The binder covered a surface of the Mycobacteroides franklinii monooxygenase where helices lay alongside β-strands. The strands offered mostly nonpolar side chains and some exposed backbone, while the helices mixed nonpolar residues with polar and charged ones.

Target sequence: MSEPIVFINMFELAADKVDAFLAGWKKRAEFMAEQPGFLSFRIHRAIVPGTRFQLVNIATWESIEALTTATGNDRFQSMVREAAAEFDAVAYPAVYHVALEV

Starting minibinder, 92 residues: MNALAVMIRAVSKLAKARLRQLGADGDEEGVIRLHAEWSDFLDGLKDQLPAAADDDDDDDDADRKETRSAIALFRFDLNFEYFFVLIKLAQN

This is the structural model for those sequences.
């Protein structure tokens, strides 16, 4: 089919909303973990106060097709839209291949 | 009823449709430019919203909250449509 890909989604939101955002994240993560082609994810929180992207999710998927099918799913879209509105969070999703690994 | 929030939601649908049209036309530069223009517009619109922290006015808070929610939903739809359109362009 194709080589695994890396999905990175950066979240811009107020620092004081990070804990509440993360509390809701588990439900979305559980849904995505059941989707065909899902491999892994890890969400990272900023160490430095004032960091623009307070949360960064890094996930791996078997293919771009698996990722776009999962993220385009109506149930997933509904959950993330509700989170964006509730926490005034802006997501910046993108896909990558590994360019260098040591 | 918050007329601004209703208008924002309606304009979001038009923005999504426009991004899809530019993508179908193969116009990658148009997709990038339109996404940047709407992003700048929405940031400016959000900056115009009054801060509610100094005044516990519950009715004005509800309207501002609904408008902030509509802006957040527009940003979500814009960024994910942009993501999907750019992937589709790269596959062609």
């Amino acid at each position: 089919m194709s080589e695994p890909i890396v999905f990175i989604n950066m979240f811009e939101l107020a620092a004081d909303k990070v804990d509440a955002f993360l509390a809701g994240w588990k439900k979305r993560a559980e849904f995505m973990a059941e989707q065909p082609g899902f491999l892994s994810f890890r969400i990272h929180r900023a160490i430095v106060p004032g960091t623009r992207f307070q949360l960064v999710n890094i996930a791996t998927w078997e293919s771009i097709e698996a990722l776009t099918t999962a993220t385009g799913n109506d149930r997933f879209q509904s959950m993330v839209r509700e989170a964006a509105a509730e926490f005034d969070a802006v997501a910046y999703p993108a896909v990558y291949h590994v360019a260098l690994e040591v | 009823m918050n007329a601004l929030a209703v208008m924002i939601r309606a304009v979001s649908k038009l923005a999504k449709a426009r991004l899809r049209q530019l993508g179908a036309d193969g116009d990658e530069e148009g997709v990038i430019r339109l996404h940047a223009e709407w992003s700048d517009f929405l940031d400016g619109l959000k900056d115009q919203l009054p801060a509610a922290a100094d005044d516990d006015d519950d009715d004005d808070d509800a309207d501002r909250k609904e408008t902030r929610s509509a802006i957040a939903l527009f940003r979500f739809d814009l960024n994910f449509e942009y993501f999907f359109v750019l992937i589709k362009l790269a596959q062609n």

All structures and binding changes described here were computed predictions, and none was measured.

The starting binder made nearly all its contacts through helix 3. Its L73, F76, D77 and F84 faced the target's helices, its R75, N79, F80 and F83 faced the strands, and its I87 touched both. From helix 2, binder K46 formed a salt bridge with target D88. Each variant was built on the best design so far, called the working design, and compared with it.

## Variant 1: R75->F

Binder R75, in helix 3, rested against target V90 and hydrogen-bonded to target Y92. Per the model, R75->F probably did not alter affinity for the target.

The phenylalanine kept the V90 contact but lost the hydrogen bond, while binder Q91 gained one to target E65. A ring could apparently stand in for the nonpolar stem of arginine. The starting sequence remained the working design.

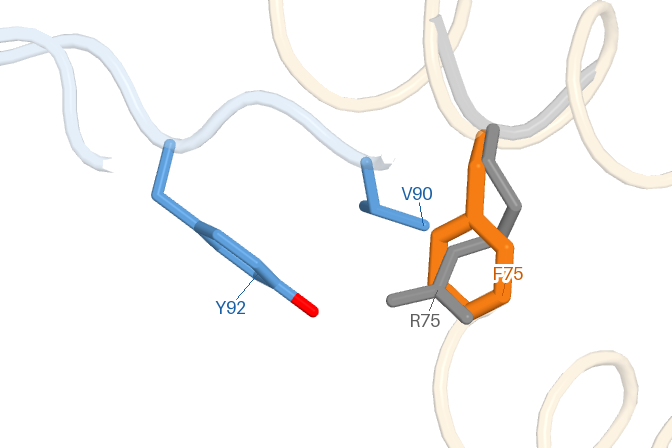
Binder R75->F beside target V90 and Y92, with the old side chain in gray, the new one in orange and target residues in blue. These views use one predicted model apiece and draw its polar contacts as dashes; a bond that most other predictions lack is treated as absent in the text.

## Variant 2: D77->M and F83->P

In helix 3, binder D77 formed a salt bridge with target R81, and binder F83 lay across target F7, P93, A94 and V95. The sequence containing D77->M and F83->P was predicted to bind the target far more loosely.

M77 found no lasting partner, P83 only grazed target P93, and the binder shifted, losing contacts at its R75 and F76 while making others. Proline lacks the backbone NH that a helix needs, so distortion was a plausible cause, but its effect could not be separated from the loss of the ring or the salt bridge. Neither mutation was kept.

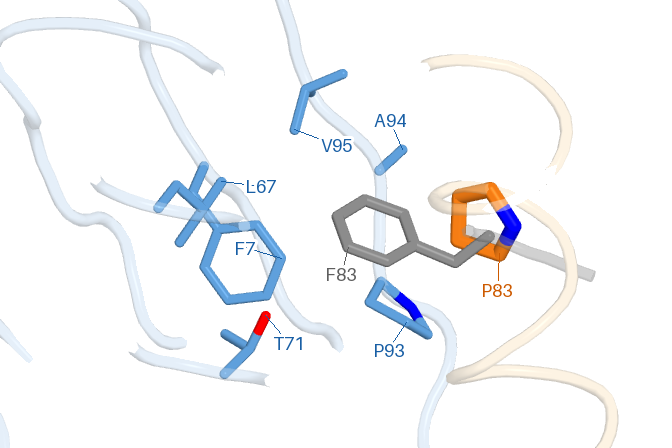
Binder F83->P with target F7, L67, T71, P93, A94 and V95.

## Variant 3: L73->I and F76->P

Binder L73 touched target R81 and A85, and binder F76 sat against target Q77, V80, R81 and A84. When placed in the working design, L73->I and F76->P shifted predicted binding very unfavorably.

The model could no longer place the binder reliably, so no new contacts could be read. Proline probably disrupted helix 3 while removing a broad aromatic contact, although the β-branched isoleucine may also have contributed. Both mutations were dropped.

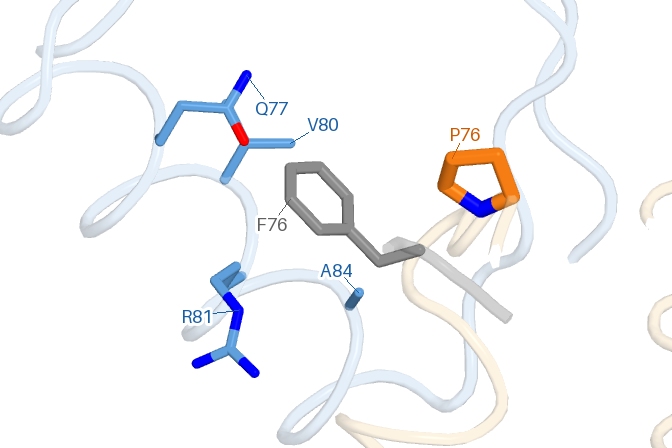
Binder F76->P, with the variant laid onto the earlier design's pose, beside target Q77, V80, R81 and A84.

## Variant 4: R75->W and F83->L

Both mutations faced the strands, where binder R75 met target V90 and Y92, and binder F83 covered target F7 and P93 through V95. With R75->W and F83->L, the variant's modelled affinity probably stayed level with the working design.

W75 retained only V90, and L83 held P93 through V95 without reaching F7. Elsewhere, binder S69 and Q91 picked up target A85 and E65, while binder K46 and F76 let go of target D88 and A84. Leucine seemed a passable substitute in this pairing, though gains and losses may have cancelled. The working design was unchanged.

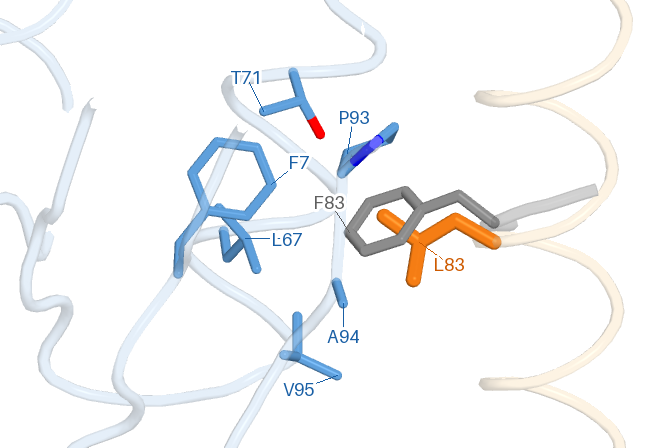
Binder F83->L with target F7, L67, T71 and P93 through V95.

## Variant 5: F83->I

F83->I alone replaced the binder ring that covered target F7, P93, A94 and V95. In a word, the prediction was worse.

Isoleucine touched P93 and A94 but missed F7 and V95, and binder I87 lost target T68. Binder S69 gained contact with target A85, but binder K16 came near the like-charged target R81. Since leucine had kept V95, the branching of isoleucine close to the backbone may have suited this patch less well, though the leucine variant had carried a second mutation. F83->I was set aside.

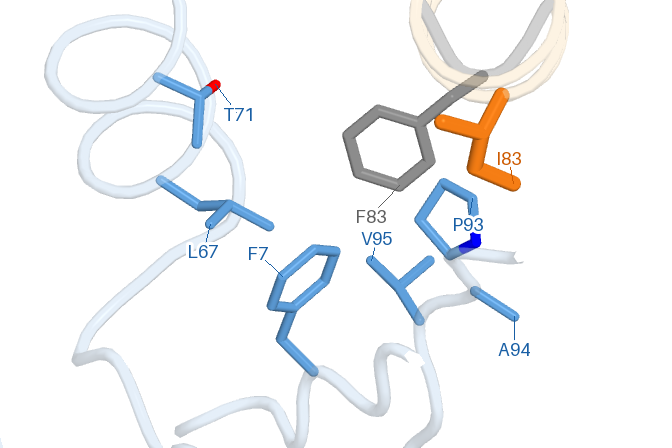
Binder F83->I with target F7, L67, T71 and P93 through V95.

## Variant 6: L73->H

Binder L73, in helix 3, made purely nonpolar contact with target R81 and A85. Per the model, L73->H probably boosted affinity for the target.

Histidine preserved those contacts and added a hydrogen bond to target E82. Binder A72 settled against target A85 and binder D77 against target R81, although binder R9 also brought a positive charge near R81. A flat ring with polar nitrogens likely suited this charged stretch of helix better than leucine did. L73->H was carried forward into the working design.

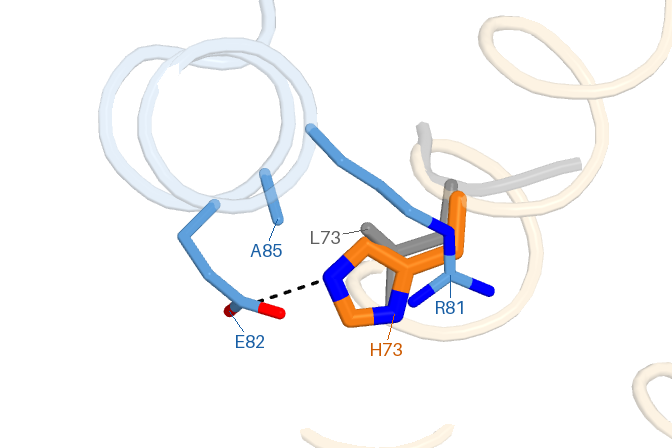
Binder L73->H with target R81, E82 and A85.

## Variant 7: F83->A and Q91->E

Binder F83 covered the strand patch around target P93, and binder Q91, near the end of helix 3, hydrogen-bonded to target E65. The sequence containing F83->A and Q91->E was computed to bind much more loosely.

A83 reached only P93, and E91 put a negative charge beside E65. Binder H73 also lost target A85, and binder R75 lost its hydrogen bond to target Y92. Reduced nonpolar burial and charge repulsion were both plausible causes, with their shares unresolved. The pair was discarded.

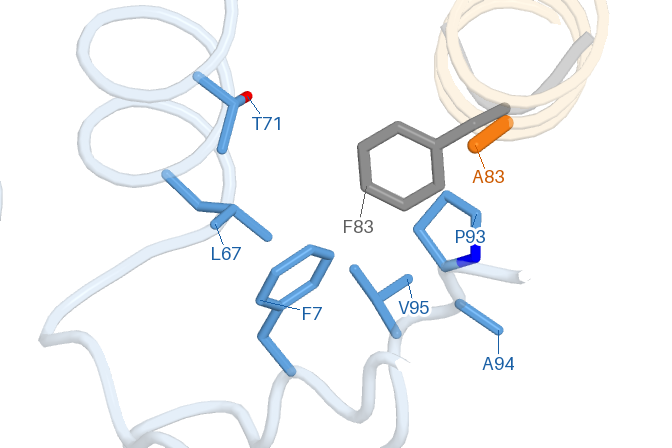
Binder F83->A with target F7, L67, T71 and P93 through V95.

## Variant 8: F80->W

In the working design, binder F80 reached from helix 3 to target Q77 and P93. Placed in that design, F80->W left predicted binding about where it was.

The larger indole kept these partners and extended to target T71, while binder D77 stopped nestling against target R81. The added surface may have been offset by that loss. The mutation was not adopted from this variant.

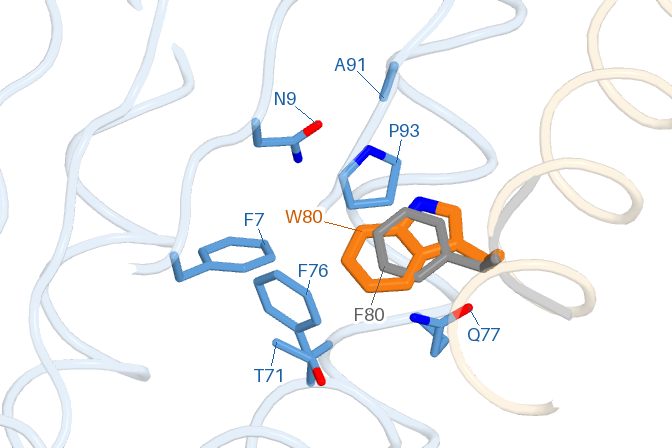
Binder F80->W with target F7, N9, T71, F76, Q77, A91 and P93.

## Variant 9: D56->A

Binder D56 lay in an acidic loop and had no persistent contact with the target. The D56->A variant's predicted affinity probably stayed level with the working design.

Alanine made no lasting contact either, so the charge removed presumably mattered little to the interface. D56 was retained.

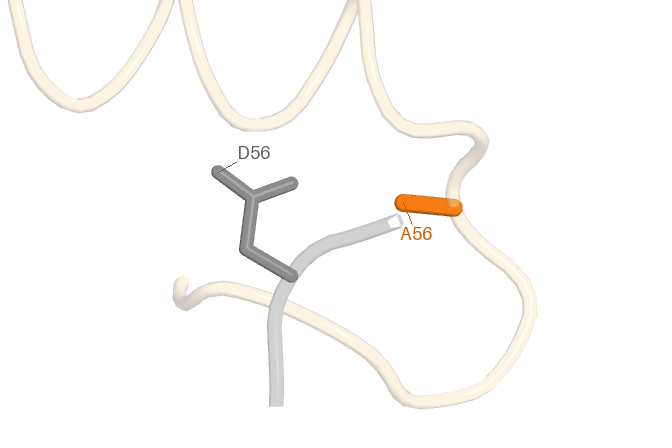
Binder D56->A, with the old binder laid onto the new pose and no target residue close enough to draw.

## Variant 10: F76->H and F80->W

Binder F76 leaned on target Q77, V80 and R81, and binder F80, one helical turn along, touched target Q77 and P93. Summed up in a word, the prediction for F76->H with F80->W was better.

H76 stayed against V80 and R81 and now hydrogen-bonded to Q77. W80 spread across target T71, F76, Q77 and P93. Because F80->W alone had been neutral, the gain probably depended on histidine finding a polar partner, either independently or together with the tryptophan. F76->H was not tested alone. Both mutations joined L73->H in the working design.

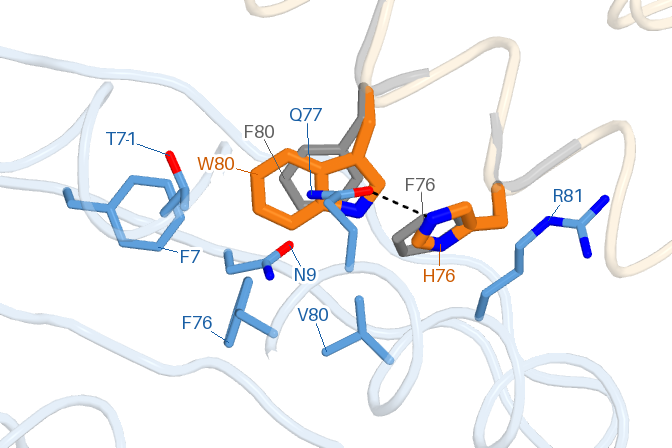
Binder F76->H and F80->W with target F7, N9, T71, F76, Q77, V80 and R81.

## Variant 11: R75->F

In the updated working design, binder R75 still touched target V90 and hydrogen-bonded to target Y92. According to the model, R75->F probably made no difference to affinity.

F75 again kept only V90, while binder N79 moved against target Y92 and binder W80 reached target F7. This extra packing may have compensated for the missing hydrogen bond. Arginine stayed.

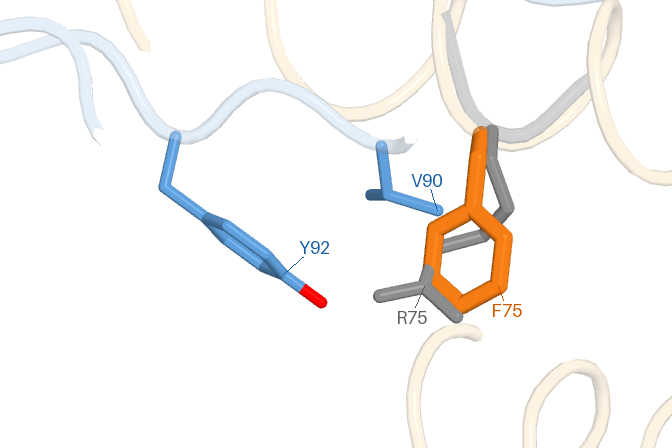
Binder R75->F with target V90 and Y92.

## Variant 12: I8->V and D56->A

Neither binder I8, in helix 1, nor binder D56, in the loop, held a steady contact with the target. The sequence containing I8->V and D56->A was predicted to bind with essentially unchanged tightness.

The smaller replacements also stayed off the target, which probably explained the lack of effect. Neither was carried forward.

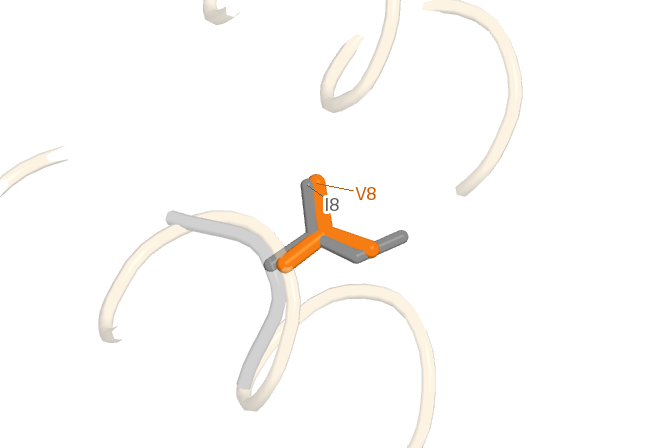
Binder I8->V, with no target residue near enough to draw.

## Variant 13: S12->A

Binder S12 sat in helix 1 without a regular partner on the target. Introduced into the working design, S12->A left computed binding roughly where it had been.

A12 likewise made no stable contact. Alanine generally favors helices more than serine does, but any such benefit did not show in this comparison, and serine was kept.

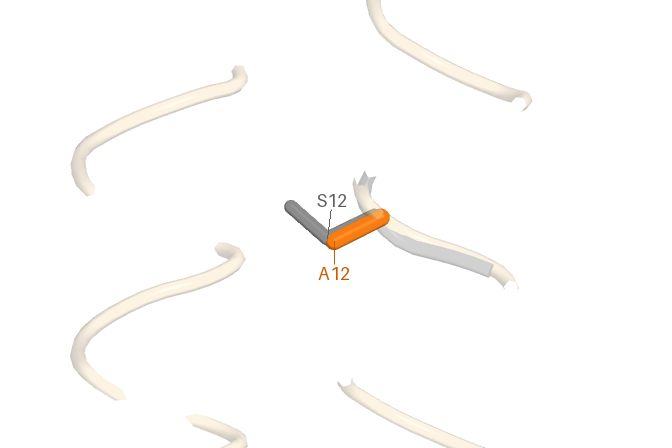
Binder S12->A, with no target residue within drawing range.

## Variant 14: H76->P

Binder H76 hydrogen-bonded to target Q77 and rested on target V80 and R81. The H76->P variant's predicted affinity probably sank far below that of the working design.

As in variant 3, no dependable bound arrangement emerged, and this time proline was the only change. It likely both removed the ring's interactions and interrupted the backbone hydrogen bonds of the main binding helix. Histidine was retained.

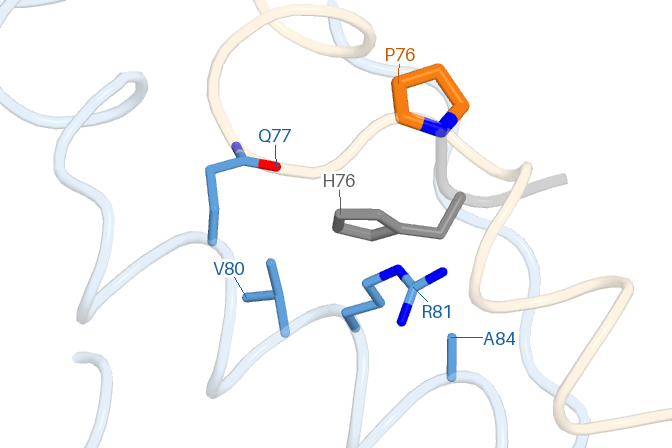
Binder H76->P, with the variant laid onto the earlier design's pose, beside target Q77, V80, R81 and A84.

## Variant 15: A10->Q and R75->F

Binder A10, in helix 1, had no consistent target contact, whereas binder R75 engaged target V90 and Y92. In a word, A10->Q with R75->F was predicted to be neutral.

Q10 found no partner, and F75 kept V90 without the hydrogen bond. Binder N79 and W80 gained target Y92 and F7, respectively, suggesting the same even trade as in variant 11. The working design stood.

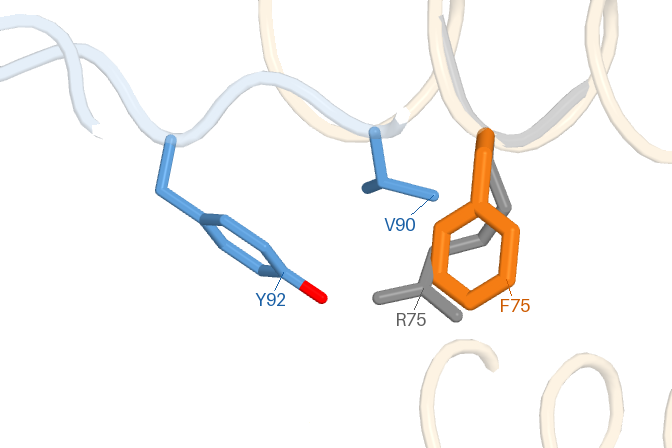
Binder R75->F next to target V90 and Y92.

## Variant 16: L42->G and R75->F

Binder L42, in helix 2, made no sustained contact with the target, and binder R75 met target V90 and Y92 as before. Per the model, L42->G with R75->F probably did not change affinity.

G42 stayed off the target, and F75 touched only V90. Binder A72 and N79 gained packing with target A84 and Y92, and binder H73 hydrogen-bonded to target R81, but the salt bridge from binder K46 to target D88 disappeared. Glycine may have loosened helix 2, with the new contacts making up the difference. Neither mutation was kept.

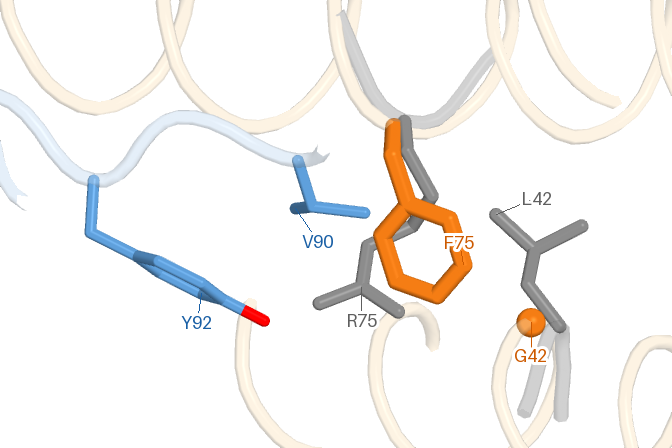
Binder R75->F and L42->G, with target V90 and Y92.

## Variant 17: N79->W

Binder N79, in helix 3, hydrogen-bonded to the backbone of target A91. When placed in the working design, N79->W shifted predicted binding unfavorably.

Tryptophan lay against target Y92 but gave up the backbone bond. Binder R75 also lost its hydrogen bond to Y92, although binder H73 gained one to target R81. A small amide probably matched the exposed strand backbone in a way that the bulky indole could not. Asparagine was retained.

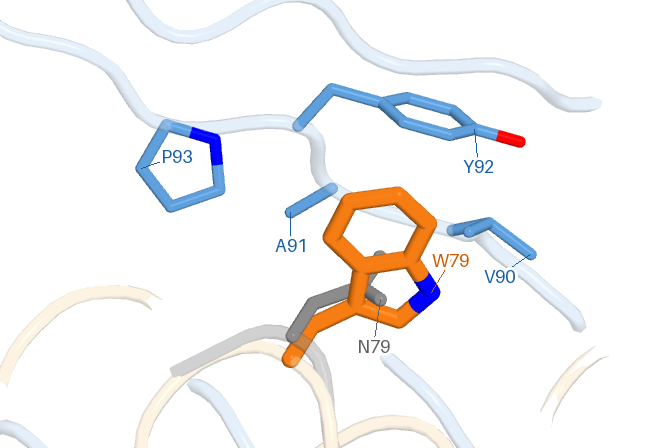
Binder N79->W with target V90, A91, Y92 and P93.

## The resulting design

The best design overall was variant 10, which carried L73->H, F76->H and F80->W. It was predicted to bind far better than the starting design, and its interface was modelled with confidence.

Final sequence: MNALAVMIRAVSKLAKARLRQLGADGDEEGVIRLHAEWSDFLDGLKDQLPAAADDDDDDDDADRKETRSAIAHFRHDLNWEYFFVLIKLAQN

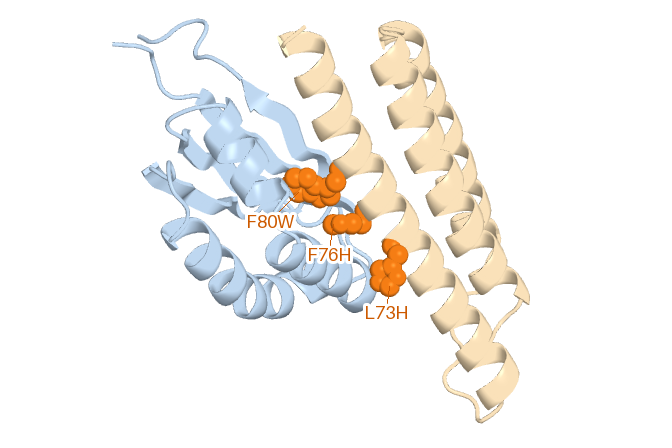
The whole final complex, with the target in pale blue, the binder in pale orange and the side chains that differ from the start as orange spheres.

## What the predictions favored

The predictions favored an unbroken helix 3 with polar rings facing the target's helical stretch from Q77 to A85. Histidine at binder position 73 covered target R81 and A85, although its hydrogen bond to target E82 did not persist in the final model. Histidine at binder position 76 combined packing with a hydrogen bond to target Q77. It helped when paired with tryptophan at position 80, which spanned the target's helices and P93 but had been neutral alone.

Toward the strands, the favored binder residues were a small hydrogen-bonding side chain at 79, for the backbone of target A91, and a broad nonpolar one at 83, for target F7 and P93 through V95. Phenylalanine covered that patch most fully, and leucine was tolerated alongside R75->W. Binder position 75 accepted arginine or an aromatic ring, each touching target V90. Binder F84 and I87 covered the area around target T68, and binder D77 and K46 paired with target R81 and D88, but none of these was tested individually. Mutations away from the interface brought no evident gain.

The predictions argued against proline in the binding helix, most clearly at position 76, and against isoleucine at 83 or tryptophan at 79. They also strongly disfavored shrinking position 83 to alanine while placing a negative charge beside target E65.